User: What chemical problem does this site pose for a binder?

Advisor: The target, a peptidase S24/S26A/S26B/S26C domain-containing protein from Chelatococcaceae, presents nonpolar side chains, exposed strand backbone and scattered charges. Our 68-residue minibinder has to cover greasy surface while compensating any polar groups it takes out of water. All structures and binding outcomes here come from computation, and none is a measurement.

Target: MVLDPDMASEVVFVPLLEVIASAGPGIENSNPIAKDHLPFPRRWLEQLNLPVEFARFLDSRGDSMTETIKEDAICLSDIRWQRPRLDAIFVVVHNNDVRIKRIGRGMEGRVTLISDNPRYETETLTEPEARSLKIAGRVVWAGGRI

Starting binder: DETWWMFAFDDDGNPVRFEFRYDPDNDEITFRVVDSEFRPPERDVRIFIEFMRRFLRRRREAERRDDD

Computed backbone of the complex, before any changes:
Amino acid sequence: MVLDPDMASEVVFVPLLEVIASAGPGIENSNPIAKDHLPFPRRWLEQLNLPVEFARFLDSRGDSMTETIKEDAICLSDIRWQRPRLDAIFVVVHNNDVRIKRIGRGMEGRVTLISDNPRYETETLTEPEARSLKIAGRVVWAGGRI
Amino acid sequence: DETWWMFAFDDDGNPVRFEFRYDPDNDEITFRVVDSEFRPPERDVRIFIEFMRRFLRRRREAERRDDD
Repeated sequence: MVLDPDMASEVVFVPLLEVIASAGPGIENSNPIAKDHLPFPRRWLEQLNLPVEFARFLDSRGDSMTETIKEDAICLSDIRWQRPRLDAIFVVVHNNDVRIKRIGRGMEGRVTLISDNPRYETETLTEPEARSLKIAGRVVWAGGRI
Repeated sequence: DETWWMFAFDDDGNPVRFEFRYDPDNDEITFRVVDSEFRPPERDVRIFIEFMRRFLRRRREAERRDDD
């Protein structure tokens, strides 16, 4: 009803990835049975410079990125980003656990995973942990509960 | 009812913050733009309301299963 056929050029449908820690595999495999798609304004993706084929929504649980990303947010990621940049927010995968973190460098150039919520401590990765860390995309937009 | 915030972009590409309230009993979403007089095109708002309806329904379904 809200989305009728004459709006087809103004809407895009973006996959929503399901991240279930108990289900285990990486972002592309966290819900292999079915992926939902969510409608999104085409103009908003254009303002983000994000082609729809690289856009993915992620249901983010928890409050680790508050107040940058509200508690239990939905995030929009750009999957073209598979390598970290300092001070950017990424979807990271480690041991089939998918998390949203800001990536930084600590003393001695060690990779750090930063939660913007000060209740959480910054995680400094060992070299083996950094090697097994996978970047599944960069978070470019988010919304959350108040 | 649930209240959400998120941001979108005005015509110049500047982020503006929206607050949305979803009433699941009436399947109604209301919104307001926070700290800005920008009014997004009605059709973009309608698309986003449908986004919110689908996402929130899906999240509630997942929460019921996880609570067991």

User: What does F to L at position 51 of the binder do?

Advisor: It is predicted to boost binding, and this design becomes the parent, the reference for the next step. In the binder's helix, F51 lies against target L38, P39, F40, F57 and I74. Leucine gives up F40 and I74 but reaches W141, while binder M52 gains target G143. A smaller nonpolar side chain may let the helix settle better.

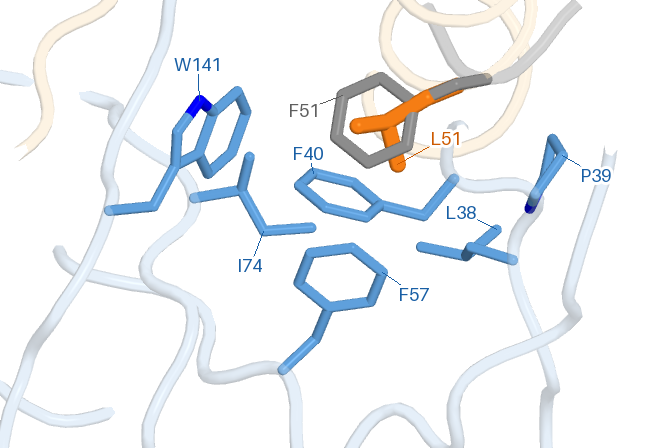
F to L at position 51 among target L38, P39, F40, F57, I74 and W141, with the old side chain gray, the new one orange and target residues blue. These views use one predicted model apiece and draw its polar contacts as dashes; a bond that most other predictions lack is treated as absent in the text.

User: How about F to A at position 48 with F to Y at position 55?

Advisor: The pair is predicted to be neutral, so the parent stays. In the helix, A48 keeps target W44 but loses W141 and G143. Y55 adds hydrogen bonds to target D59 and the A73 backbone, while binder R59 loses its salt bridge to D59. Gains and losses may cancel.

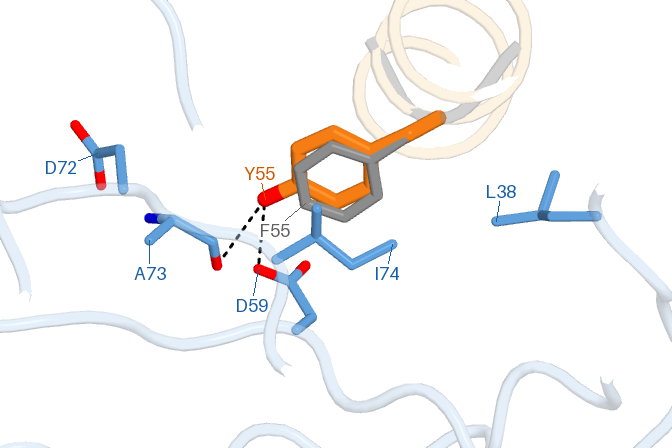
F to Y at position 55, with target D59, A73 and I74.

User: And P to D at position 41 with L to Y at position 56?

Advisor: No real difference in binding is predicted, and neither is kept. D41, in a loop, forms a salt bridge with target R43. Helix residue 56 still touches target R145, and as tyrosine it hydrogen bonds to the backbone of D72 and R145. Such bonds may barely repay the cost of displacing water.

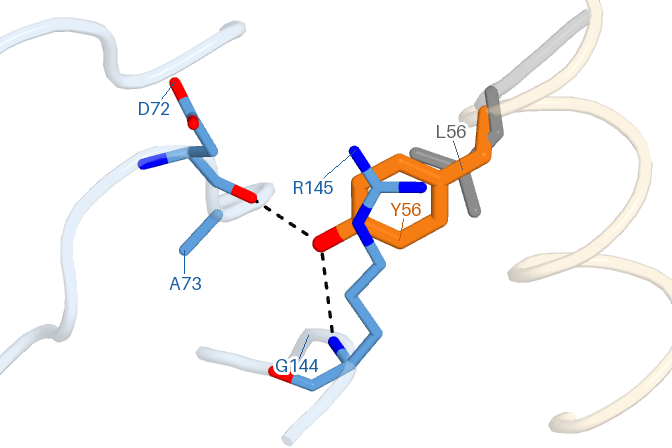
L to Y at position 56, with target D72, G144 and R145.

User: What about M to S at position 52?

Advisor: This change is computed to be unfavorable and is dropped. M52 extends from the helix over target I74, G143 and G144, whereas serine only grazes that area. Glycines leave room for a long nonpolar side chain, which serine probably cannot fill.

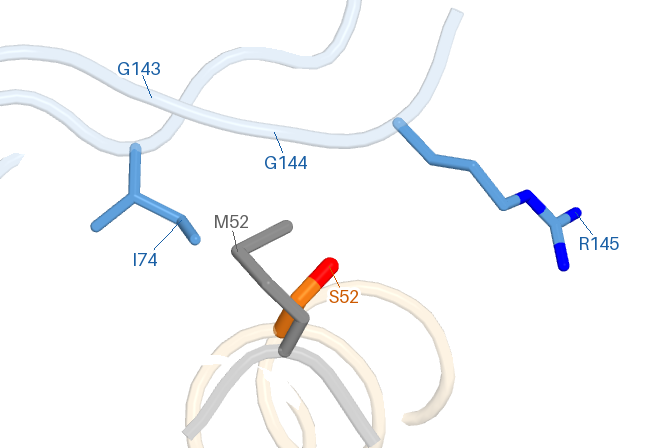
M to S at position 52, with target I74, G143, G144 and R145.

User: R to F at position 43?

Advisor: The effect is predicted to be neutral, leaving the parent in place. Both residues reach from the helix to target M7 and E10, but phenylalanine loses the salt bridge to E10. That charge pair appears dispensable, or the ring compensates.

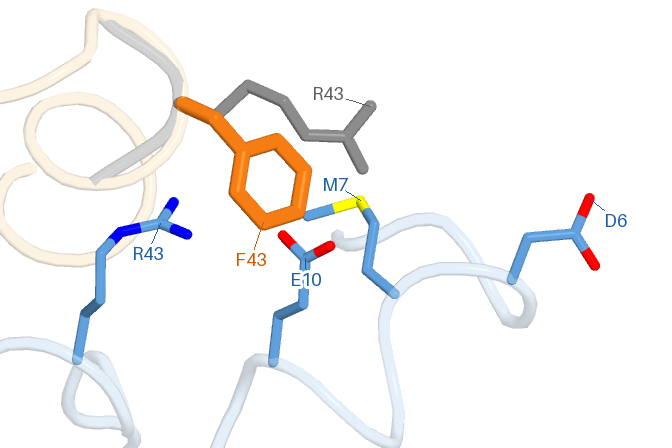
R to F at position 43, with target M7 and E10.

User: What happens with L to R at position 51?

Advisor: It is predicted to destabilize the complex severely and is discarded. Leucine sits among target L38, P39, F57 and W141; with arginine, no reliable binding arrangement emerges. A patch that accepts phenylalanine and leucine probably cannot bury a charge.

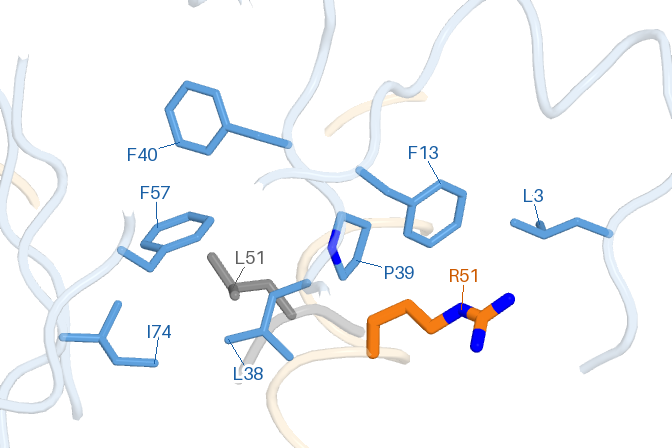
L to R at position 51, with target L38, P39, F40 and F57.

User: How do T to E at position 3 and R to E at position 39 fare?

Advisor: Together they are predicted to be beneficial, and both enter the parent. In the first strand, residue 3 keeps its contact and backbone hydrogen bond with target I146. Loop residue 39 has no consistent target contact before or after. The contacts do not explain the gain, and neither change can be credited alone.

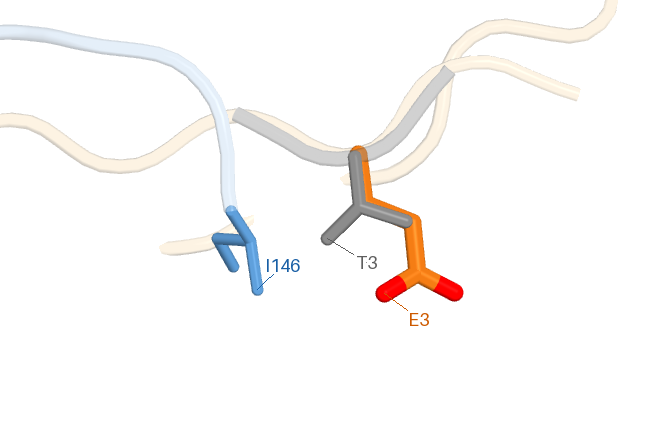
T to E at position 3, with target I146.

User: What of D to N at position 44 with F to M at position 55?

Advisor: This variant is expected to be a weaker binder and is set aside. In the helix, N44 escapes repulsion from target E10 but loses the salt bridge to target R43 and the hydrogen bond to W44. M55 trades target A73 for L16 and L38, and binder R59 loses its salt bridge to D72. Either change could be responsible.

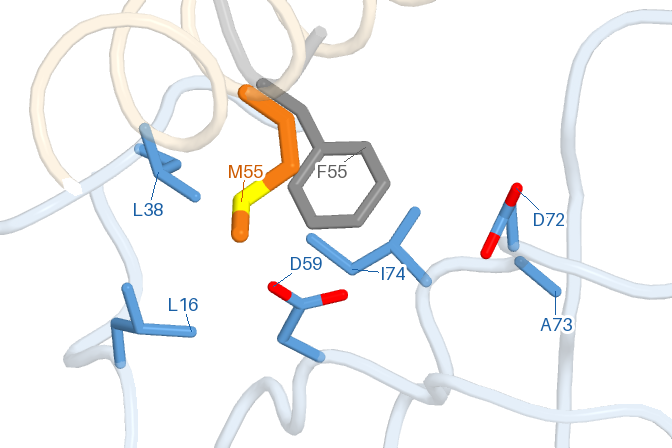
F to M at position 55, with target L16, L38, D59, A73 and I74.

User: And I to M at position 47?

Advisor: That is predicted to diminish binding, so isoleucine stays. From the helix, I47 touches target M7, E10, V11, P39, F40 and P41. Methionine loses M7, P39 and F40, suggesting that a branched shape fills this spot better than a slender, flexible one.

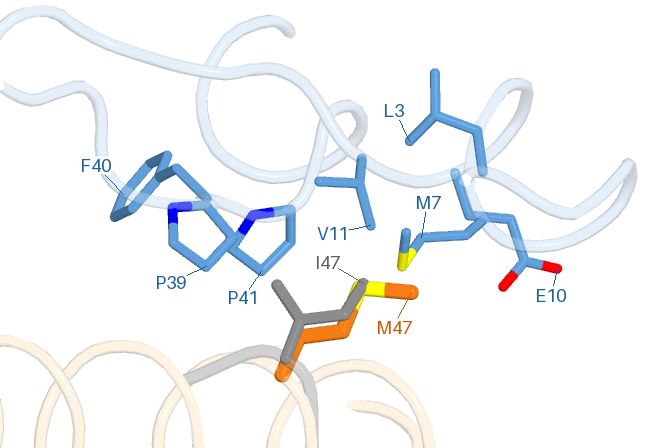
I to M at position 47, with target M7, E10, V11, P39, F40 and P41.

User: E to W at position 19 with D to A at position 44?

Advisor: The combination is predicted to be strongly deleterious and is not kept. In the second strand, W19 loses glutamate's contact with target I146. A44 touches only target E10, giving up P41, R43 and W44. Both variants lacking D44 fare worse, which suggests its polar bonds matter, though each carries another change.

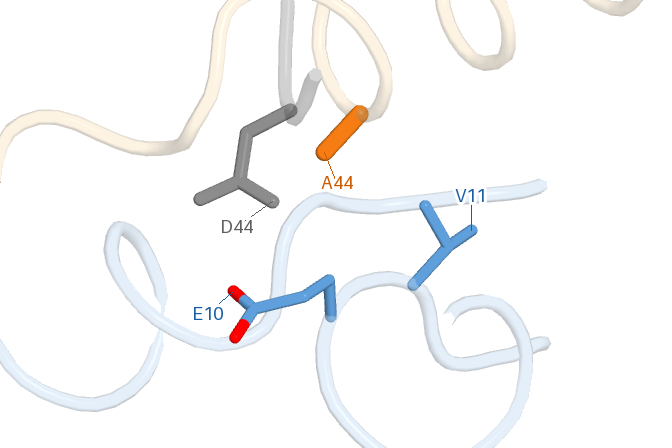
D to A at position 44, with the old binder laid onto the new pose near target E10 and V11.

User: What does R to D at position 46 do?

Advisor: It is computed to be unfavorable, and the parent stands. R46, on the helix, touches target M1, while the shorter aspartate has no lasting target contact. Lost reach may matter, as may aspartate's poor helix propensity.

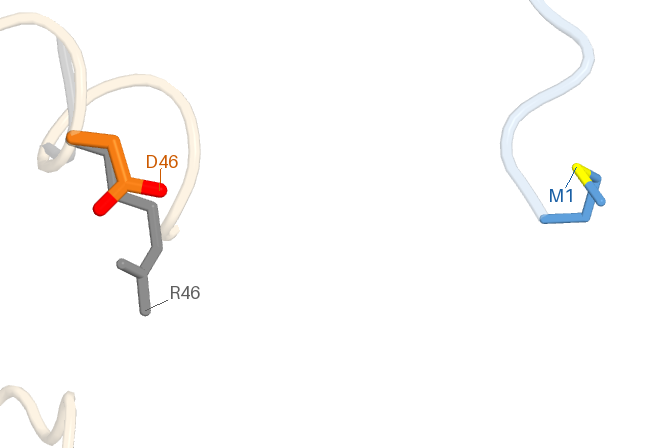
R to D at position 46, with target M1.

User: D to E at position 11?

Advisor: Predicted binding is essentially unchanged, so aspartate remains. This loop residue goes from brushing target R85 to hydrogen bonding with it through the backbone, a bond that needs no particular side chain.

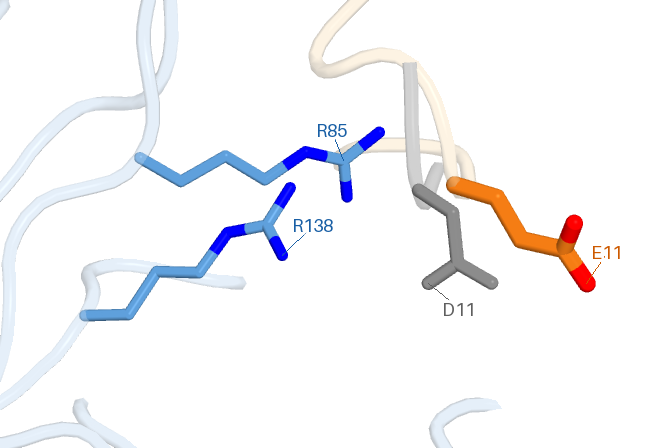
D to E at position 11, with target R85 and R138.

User: How about V to A at position 45 with R to K at position 54?

Advisor: These helix changes are predicted to destabilize the complex and are dropped. Residue 45 still only skims target W44, and residue 54 still meets L38 and P39. Such similar contacts leave the loss unexplained.

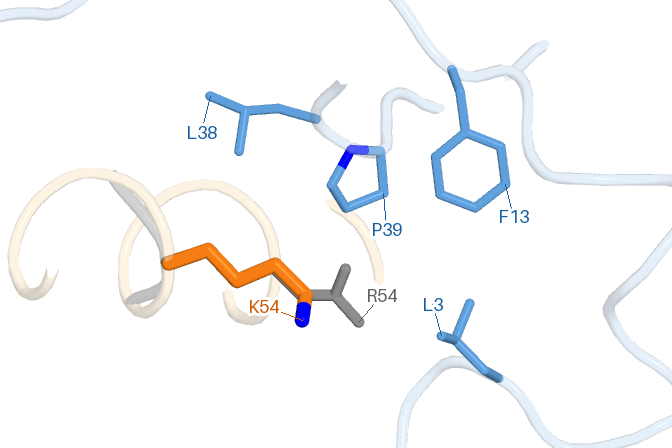
R to K at position 54, with target L38 and P39.

User: And V to I at position 45?

Advisor: It is predicted to be neutral, and valine stays. Isoleucine rests against target W44, which valine hardly reaches, but extra contact at this apparently peripheral spot seems worth little.

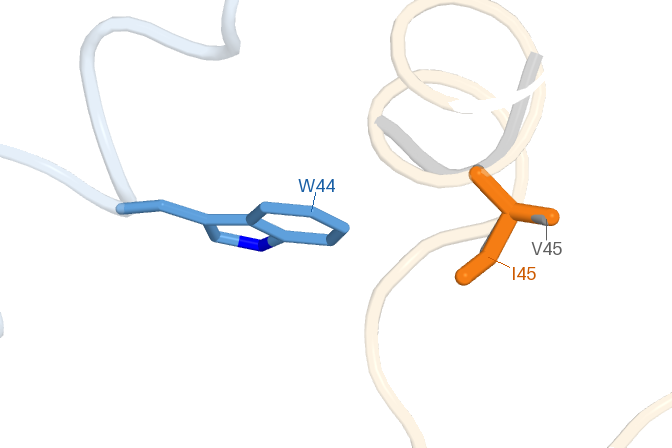
V to I at position 45, with target W44.

User: What about F to V at position 7?

Advisor: This design is expected to be a stronger binder and becomes the parent. In the first strand, valine keeps the contact and backbone hydrogen bond with target A142 but loses T68 and I69. Lost contacts do not explain a gain, though valine's preference for strands or relief of crowding might.

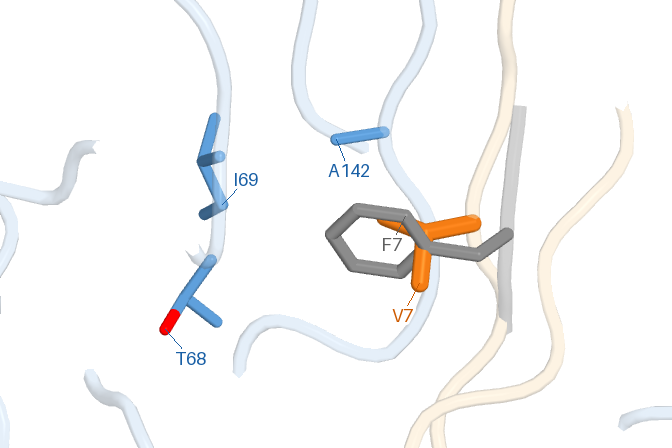
F to V at position 7, with target T68, I69 and A142.

User: A to V at position 8 with D to F at position 11?

Advisor: The pair is predicted to diminish binding and is not adopted. F11 trades backbone hydrogen bonds with target R85 and R138 for a largely nonpolar patch including I69, I89, V139 and W141. Strand residue 8, previously marginal, now hydrogen bonds to target A142, while binder W4 pairs with I146 and M6 with G144. The strand appears to slip by one residue, perhaps into a poorer fit.

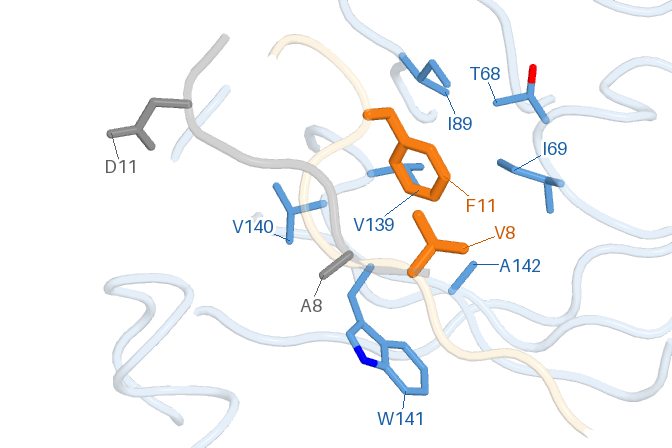
D to F at position 11 and A to V at position 8, with the old binder laid onto the new pose near target I69, I89, V139, W141 and A142.

User: Which design comes out best?

Advisor: The current parent, which carries T to E at position 3, F to V at position 7, R to E at position 39 and F to L at position 51. It is expected to be a much stronger binder than the start, and its interface is modelled with confidence.

Final binder: DEEWWMVAFDDDGNPVRFEFRYDPDNDEITFRVVDSEFEPPERDVRIFIELMRRFLRRRREAERRDDD

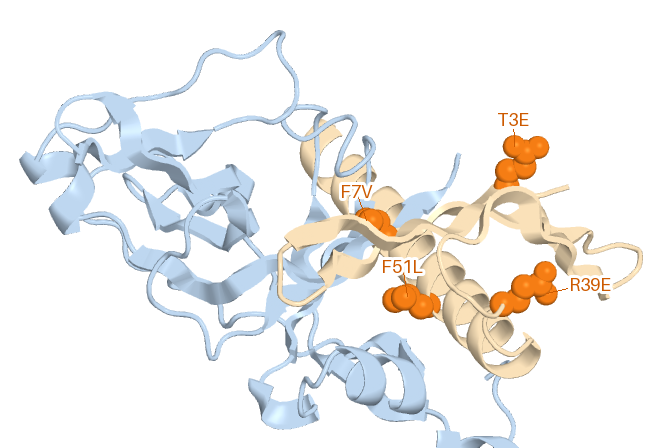
The whole final complex, with the target pale blue, the binder pale orange and side chains that differ from the start as orange spheres.

User: So what does this target want from a binder?

Advisor: The predictions favor a strand and a helix working together. Binder residues 3, 5, 7 and 9 pair their backbones with target I146, G144, A142 and V140, with valine preferred to phenylalanine at 7. On the helix, they favor branched isoleucine at 47, leucine at 51 and long, nonpolar methionine at 52, covering the surface around target P39, F57, I74 and W141.

Less certainly, they favor keeping binder D44 beside target R43 and W44, and arginine at 46. Added polar bonds around the edge bring no clear predicted gain. The things to avoid are a buried charge at 51, a small polar residue at 52, a less filling shape at 47 and changes that shift the strand pairing.